Side-chain swaps in a minibinder against a fungal Ecp2 domain protein

The target was an Ecp2 effector protein domain-containing protein from Sordariomyceta, and the starting design was a minibinder of 64 residues in three helices.

Target sequence: MQFWALLTAVMATVVSAFPLEAAEDTGVTFYEHVNFAGYHYTIPSINRCWPMPQTISQKVSSVRFSRSGVSCAVFRNRSCLPPVLYAGIRETIRDLHLIGIGDEVGSVFCSGINRDDALNEEWLDGWL

Starting binder sequence: QELLRKFREFLRSSGNVEEAFGLFLNYIARNYGDDDEMTPEELEEYAAIMRAFEEYFRRRREAQ

The binder's first helix lay against the target's C-terminal end, around Leu124 and Leu128. Its second helix reached the target's strand residue Phe109 and the loop holding Pro82 and Val84, which Met38, in a binder loop, also met. Its third helix ran past the target's Asn47, Arg48 and Phe109 to Trp123 and Trp127.

All structures and binding changes here were computed by a model, and none was measured. Each variant was made from the best design so far, called the reference, and compared with it. Every swap was in the binder.

1. Glu54→Lys with Glu55→Ile had a strongly negative predicted effect. In the reference, Glu54 on the third helix rested against the target's Arg48 and Phe109 and hydrogen-bonded to the backbone of Cys49, while Glu55 leaned on the target's Trp127. The model could not place the variant reliably, so its contacts were unknown. A lysine beside an arginine could be repelled, but the two swaps could not be judged separately. Both were dropped.

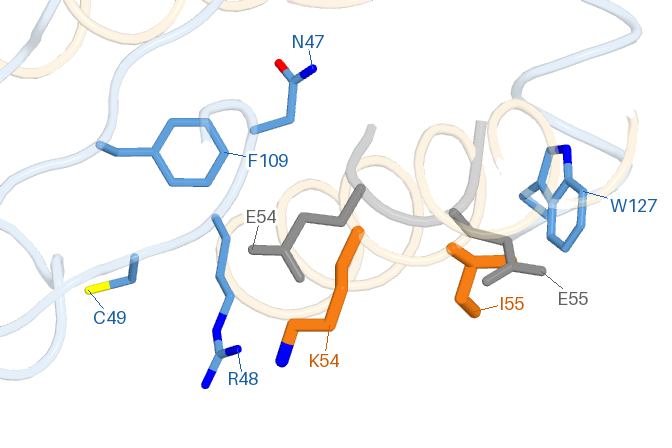
Glu54→Lys and Glu55→Ile near the target's Arg48, Phe109 and Trp127, with old side chains in gray, new ones in orange and target residues in blue. Dashes in these pictures mark polar contacts in a single prediction; a bond that most other predictions lack is treated as absent in the text.

2. Asn16→Leu with Met50→Asn came out far behind in the prediction. The loop residue Asn16 had touched the target's Arg115, and Met50 on the third helix had covered the target's Phe109. Again no trustworthy pose emerged. The pair put a greasy side chain by a charged loop and a polar one by an aromatic ring, and either mismatch might have been responsible. The reference stood.

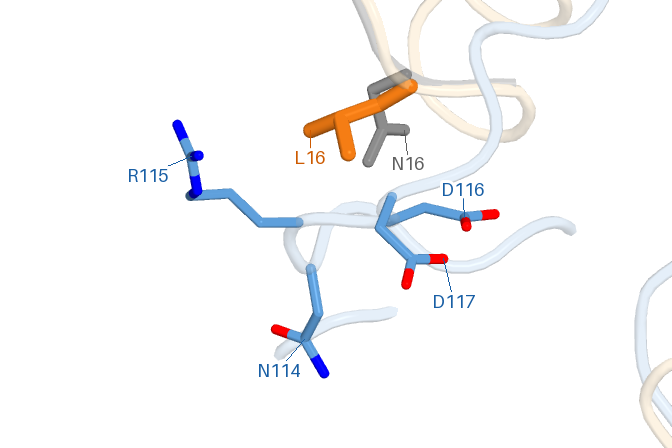
Asn16→Leu near the target's Arg115 and Asp116, with the variant laid onto the earlier design's pose.

3. Glu54→Leu with Arg58→Ala was predicted to be highly deleterious and was discarded. The variant's placement was uncertain. Arg58, on the third helix, had made no lasting contact with the target, so suspicion fell more on the loss of Glu54 beside the target's Arg48. If that inference held, avoiding a positive charge was not enough, and the site preferred glutamate's polar, acidic tip.

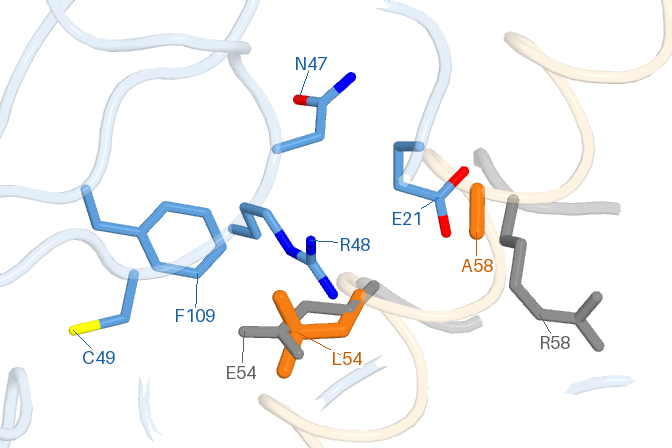
Glu54→Leu and Arg58→Ala, with the variant laid onto the earlier design's pose and the target's Asn47, Arg48, Cys49 and Phe109 among the residues drawn.

4. Gly15→Lys with Gly22→Asn came out ahead in the prediction and became the reference. In the first loop, Gly15 had grazed the target's Ala118 and Leu119, and the lysine grazed Asp117 and Leu119. On the second helix, Gly22 had made no regular contact, whereas the asparagine lightly met the target's Ser71, Ser111, Gly112 and Ile113. Nearby, the binder's Leu11 gained the target's Trp123 and its Phe21 gained Ser111. Its Val17 lost Trp123, and its Arg8 lost both Leu124 and a salt bridge to Asp125. Replacing glycines may have stiffened the binder or filled spare room, but neither swap could claim the gain alone.

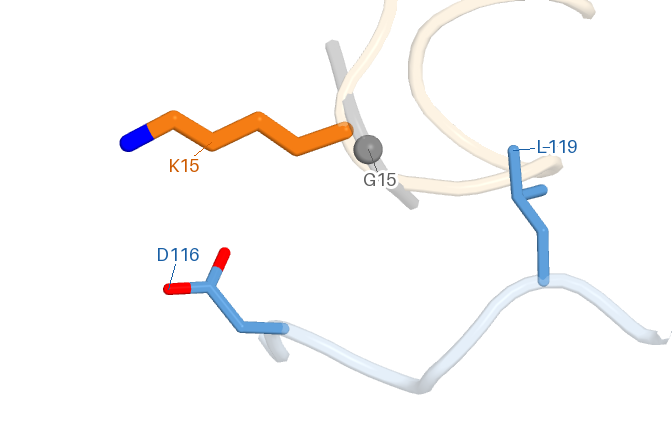
Gly15→Lys with the target's Asp116 and Leu119.

5. Leu3→Ile was predicted to be beneficial and was carried forward. Neither side chain at this position, early in the first helix, engaged the target. The change at the interface lay elsewhere, where the binder's Asn22 now hydrogen-bonded to the target's Ser111. A small shift in how the helices fitted together might have allowed that bond, but the contacts did not show how.

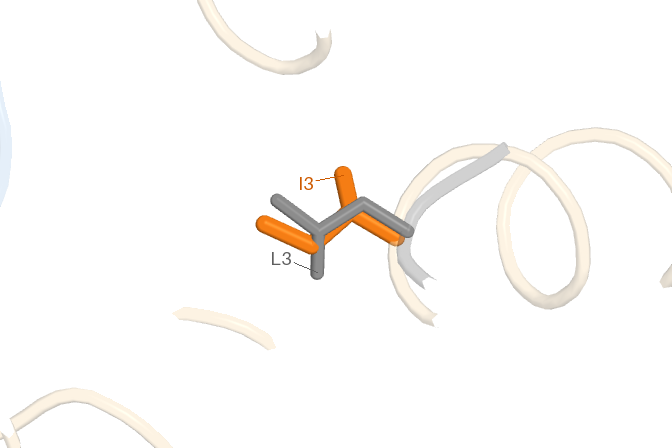
Leu3→Ile, with no target residue close enough to be drawn.

6. Asn26→Glu had a positive predicted effect, and the variant became the reference. Asn26, on the second helix, had only brushed the target's Ala87. The glutamate formed a salt bridge with the target's Arg90. Being longer and negatively charged, it could pair with an arginine that the asparagine had left unused, which was the likely source of this single swap's gain.

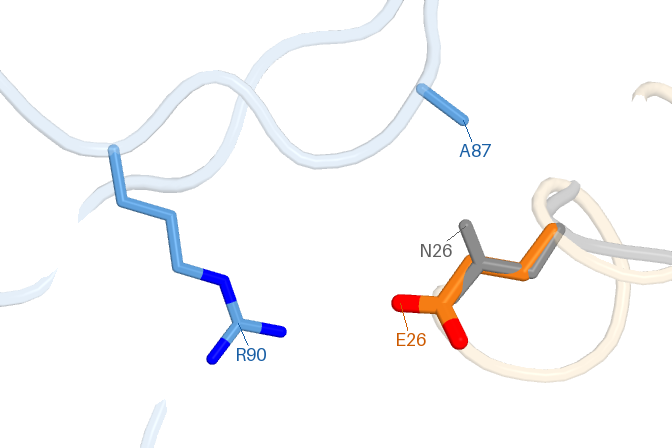
Asn26→Glu with the target's Ala87 and Arg90.

7. Arg58→Gln with Arg60→Glu was expected to hurt binding and was not kept. Position 58 stayed clear of the target with either side chain. Arg60, late in the third helix, formed a salt bridge with the target's Asp117 in the reference, while the glutamate only skimmed the target's Asn120. The binder's Leu11 picked up the target's Trp127, but the broken charge pair seemed the more important change.

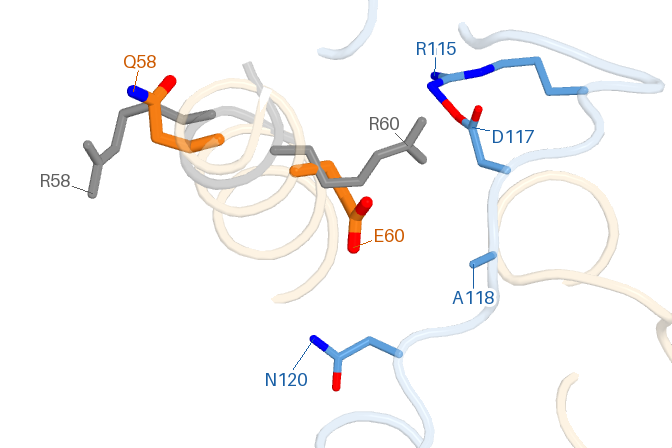
Arg58→Gln and Arg60→Glu, with the target's Arg115, Asp117 and Asn120.

8. Arg8→Leu with Arg61→Ala fell behind the reference in the prediction. Arg8 on the first helix had lain against the target's Leu128, and the leucine touched both Leu128 and Trp127. Position 61, near the binder's end, stayed off the target throughout, and the binder's Tyr56 lost a contact with the target's Asn120. The added hydrophobic contact looked favorable, so the contacts did not readily explain the result. Both arginines were retained.

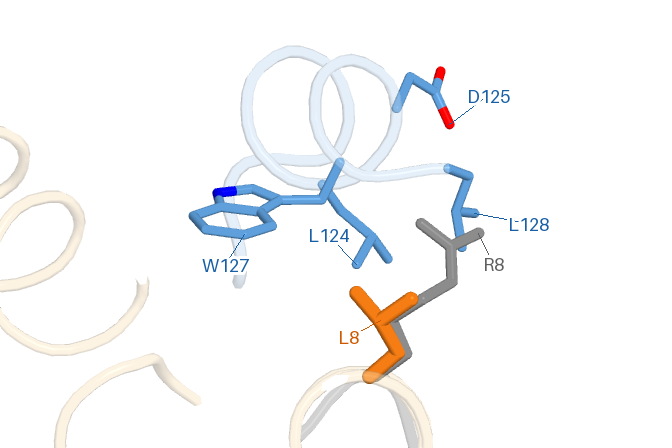
Arg8→Leu with the target's Leu124, Trp127 and Leu128.

9. Arg60→Glu, on its own, was predicted to be deleterious and was set aside. The salt bridge to the target's Asp117 gave way to one with the target's Arg115, and the binder's Tyr56 again left Asn120. This swap was thus enough for a loss without the change at position 58. Salt bridges were evidently not interchangeable, perhaps because the binder's Glu18 already paired with Arg115 and another acid there added little.

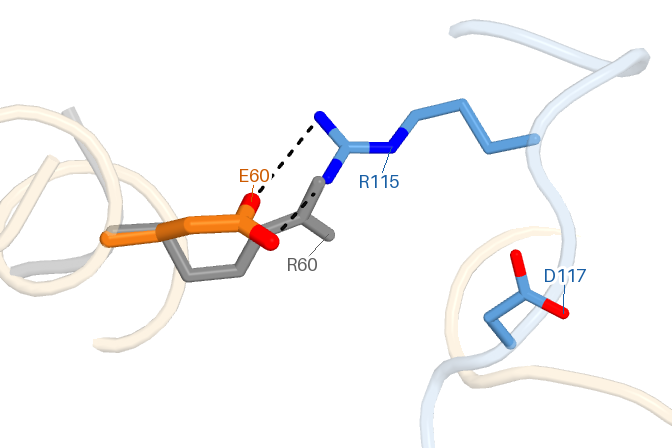
Arg60→Glu with the target's Arg115 and Asp117.

10. Gly33→Ser was predicted to be neutral, so the reference was unchanged. In the loop after the second helix, glycine and serine alike made only glancing contact with the target's Pro83. The position apparently had room for a small side chain, but the hydroxyl found no partner on the target.

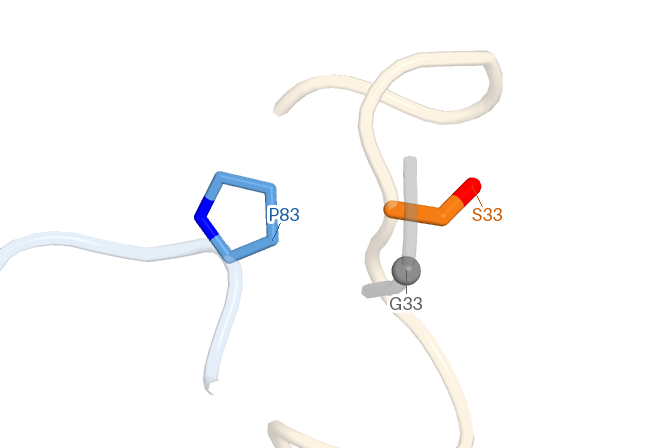
Gly33→Ser with the target's Pro83.

11. For Glu18→Lys, the predicted effect was strongly negative. Glu18, at the start of the second helix, had rested on the target's Gly112 and Arg115 and formed a salt bridge with the latter. The lysine kept Gly112 and paired with the target's Asp116 and Asp117 instead. Meanwhile the binder's Phe53 lost the target's Asn47, Phe109 and Ser111, although its Leu43 gained Pro82. The new charge pairs may have drawn the binder into a poorer fit at the center of the site. Glu18 stayed.

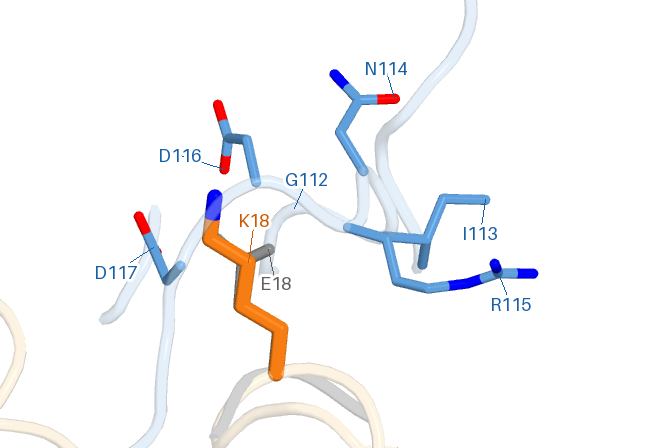
Glu18→Lys with the target's Gly112, Arg115, Asp116 and Asp117.

12. Leu25→Tyr with Arg60→Lys was expected to hurt badly and was rejected. Leu25 on the second helix had sat loosely by the target's Ala73, Val84 and Ala87, and Arg60 had paired with its Asp117. The variant yielded no dependable structure of the complex. Lysine preserved the charge, which made crowding by the bulky tyrosine a plausible cause, though neither swap was tested alone.

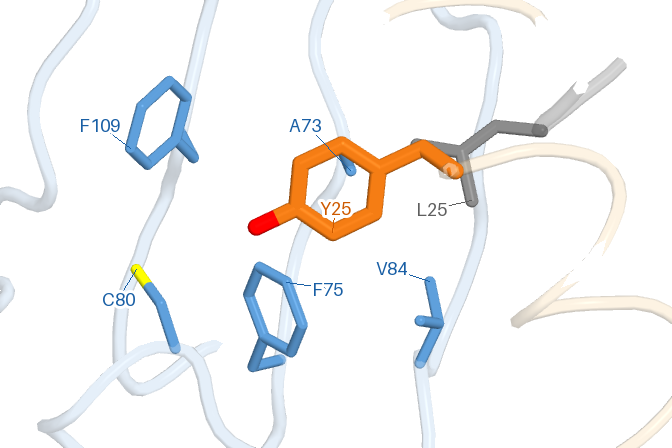
Leu25→Tyr with the target's Ala73, Phe75, Val84 and Phe109.

13. Phe57→Leu came out well behind in the prediction, a large loss that left the reference in place. On the third helix, both side chains touched the target's Asn47. With leucine, however, the binder's Glu54 lost the target's Arg48 and its Tyr56 lost Asn120. The broad, flat ring may have seated this stretch of helix in a way that a smaller, branched side chain could not.

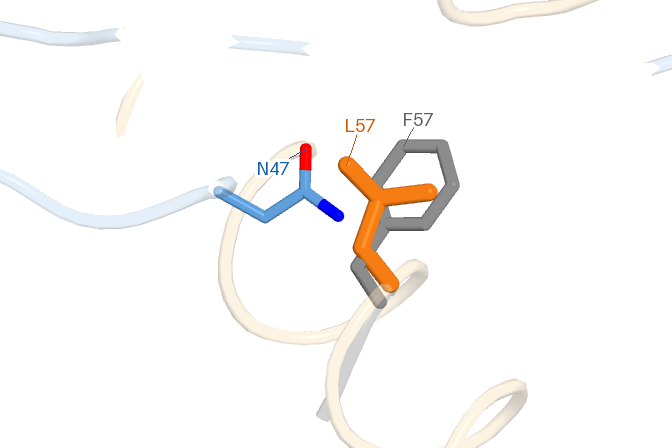
Phe57→Leu with the target's Asn47.

14. Met38→Ser was predicted to be severely deleterious. From the loop before the third helix, methionine had lain against the target's Pro82, which serine hardly reached. The binder's Leu43 and Tyr46 gained contacts with the target's Pro82 and Cys80, respectively, but its Asp34 came near the like-charged Glu104 of the target and its Tyr56 lost Asn120. The proline ring probably needed the cover of a long nonpolar side chain. Met38 was kept.

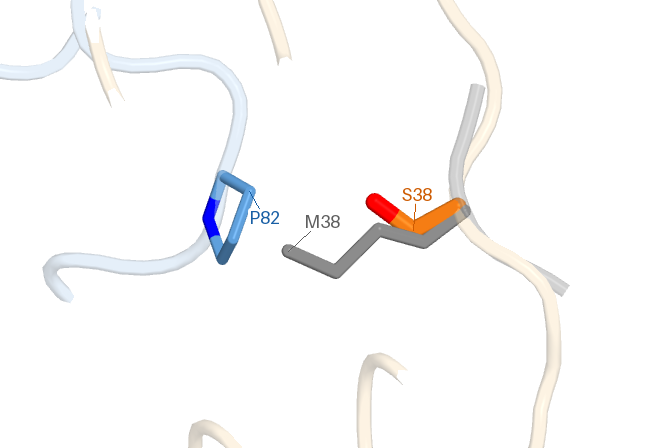
Met38→Ser with the target's Pro82.

15. Lys15→Val with Ala48→Pro had a large negative predicted effect and went no further. Lys15 had lightly touched the target's Asp117 to Leu119, and the valine made a hydrogen bond between its own backbone and that of Leu119. Alanine and proline at 48 both just reached the target's Trp127. The binder's Leu11 and Asn16 gained contacts, but its Phe53 abandoned the target's Asn47, Phe109 and Ser111 for Trp123. Proline lacks the backbone NH that a helix needs and may have distorted the third helix, though the valine could not be cleared.

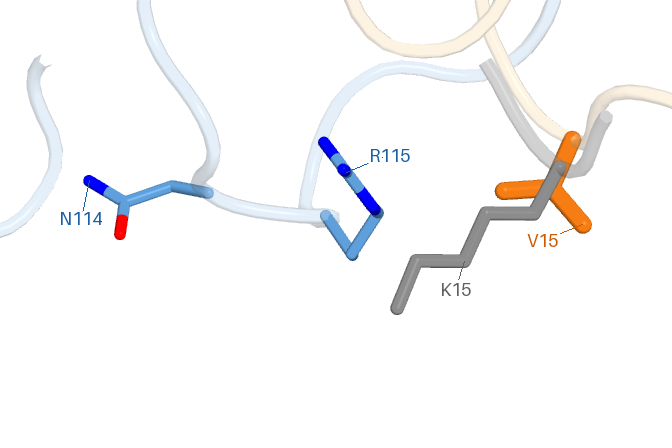
Lys15→Val with the target's Asn114 and Arg115.

16. Glu54→Arg with Glu55→Met trailed the reference by a wide margin in the prediction and was dropped. Glu54 had contacted the target's Arg48 and Phe109, whereas the arginine put a like charge next to Arg48. Glu55 had no persistent contact in this reference, and the methionine reached the target's Trp127. The binder's Phe7 and Arg8 regained their starting contacts around the target's Leu124, while its Tyr56 lost Asn120. Repulsion was a likely contributor. Together with the lysine and leucine variants, this suggested that Glu54 mattered, although it was never changed alone.

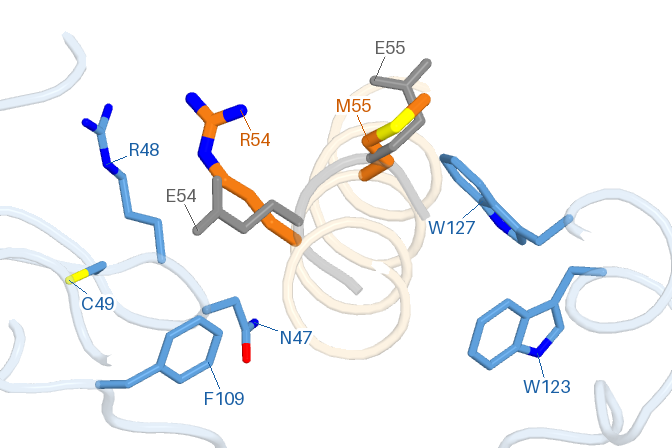
Glu54→Arg and Glu55→Met with the target's Arg48, Phe109 and Trp127.

17. Tyr56→Leu made essentially no difference in the prediction and was not adopted. Tyrosine on the third helix had touched the target's Asn120 and Trp123. Leucine kept only Trp123, which the binder's Ala52 now also met. Nonpolar contact with the tryptophan seemed sufficient. The Asn120 contact appeared dispensable here, making its disappearance a weak explanation for the earlier losses.

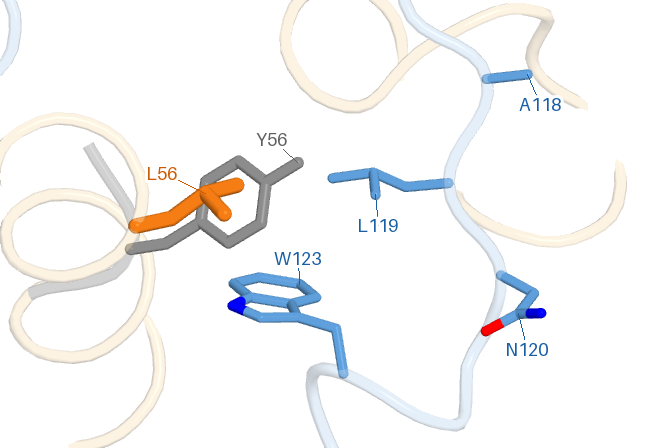
Tyr56→Leu with the target's Asn120 and Trp123.

18. Phe53→Met was expected to hurt, and the phenylalanine was retained. From the middle of the third helix, its ring had spanned the target's Asn47, Phe109 and Ser111, while methionine held no stable contact. The binder's Phe7, Leu11 and Glu26 gained contacts with the target's Leu124, Glu121 and Ala87, respectively, and its Tyr56 lost Asn120. A flexible chain apparently could not replace a rigid ring on this patch.

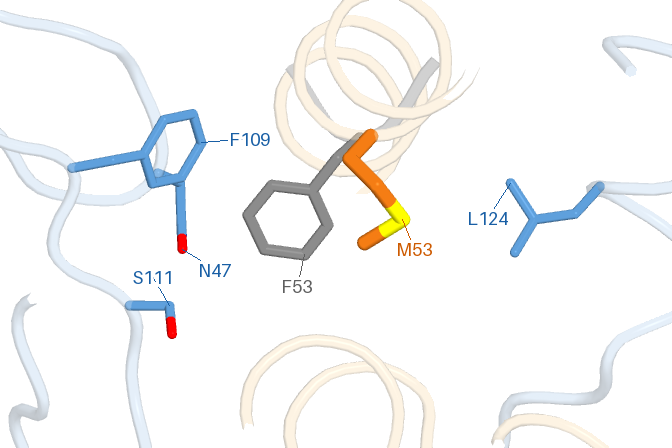
Phe53→Met with the target's Asn47, Phe109 and Ser111.

The best design overall was variant 6, carrying Leu3→Ile, Gly15→Lys, Gly22→Asn and Asn26→Glu. It came out far ahead of the start in the prediction, and its interface was modelled with confidence.

Final binder sequence: QEILRKFREFLRSSKNVEEAFNLFLEYIARNYGDDDEMTPEELEEYAAIMRAFEEYFRRRREAQ

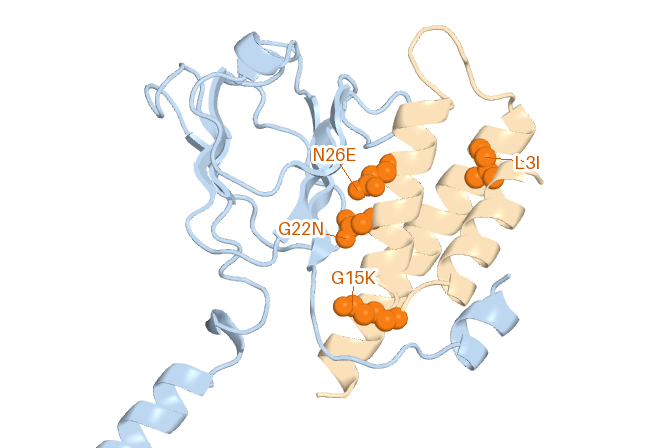
The whole final complex, with the target in pale blue, the binder in pale orange and the side chains that differ from the start as orange spheres.

For this target, the predictions favored a nonpolar center with specific polar partners around it. In the center, they favored aromatic rings at binder positions 53 and 57, facing the target's Phe109 and Asn47, and a long nonpolar side chain at 38 over its Pro82. The binder's Phe21 and Met50 also covered Phe109, and its Ile28 and Tyr46 met Pro82, but these were not tested individually. Tyrosine or leucine served at 56, against the target's Trp123.

Around the center, the predictions favored glutamates at binder positions 18 and 26 for the target's Arg115 and Arg90, arginine at 60 for its Asp117, and probably glutamate at 54 beside its Arg48. Lys15 and Asn22 were favored as a pair, and Ile3 helped without touching the target. The changes to avoid were charge reversals at 18 and 60 and smaller or non-aromatic replacements at 38, 53 and 57. On the weaker evidence of paired swaps, a positive charge at 54, a polar residue at 50, a bulky ring at 25 and a proline at 48 were also disfavored. New contacts did not make up for the predicted loss in any variant that pulled the side chain at binder position 53 off the target's Phe109.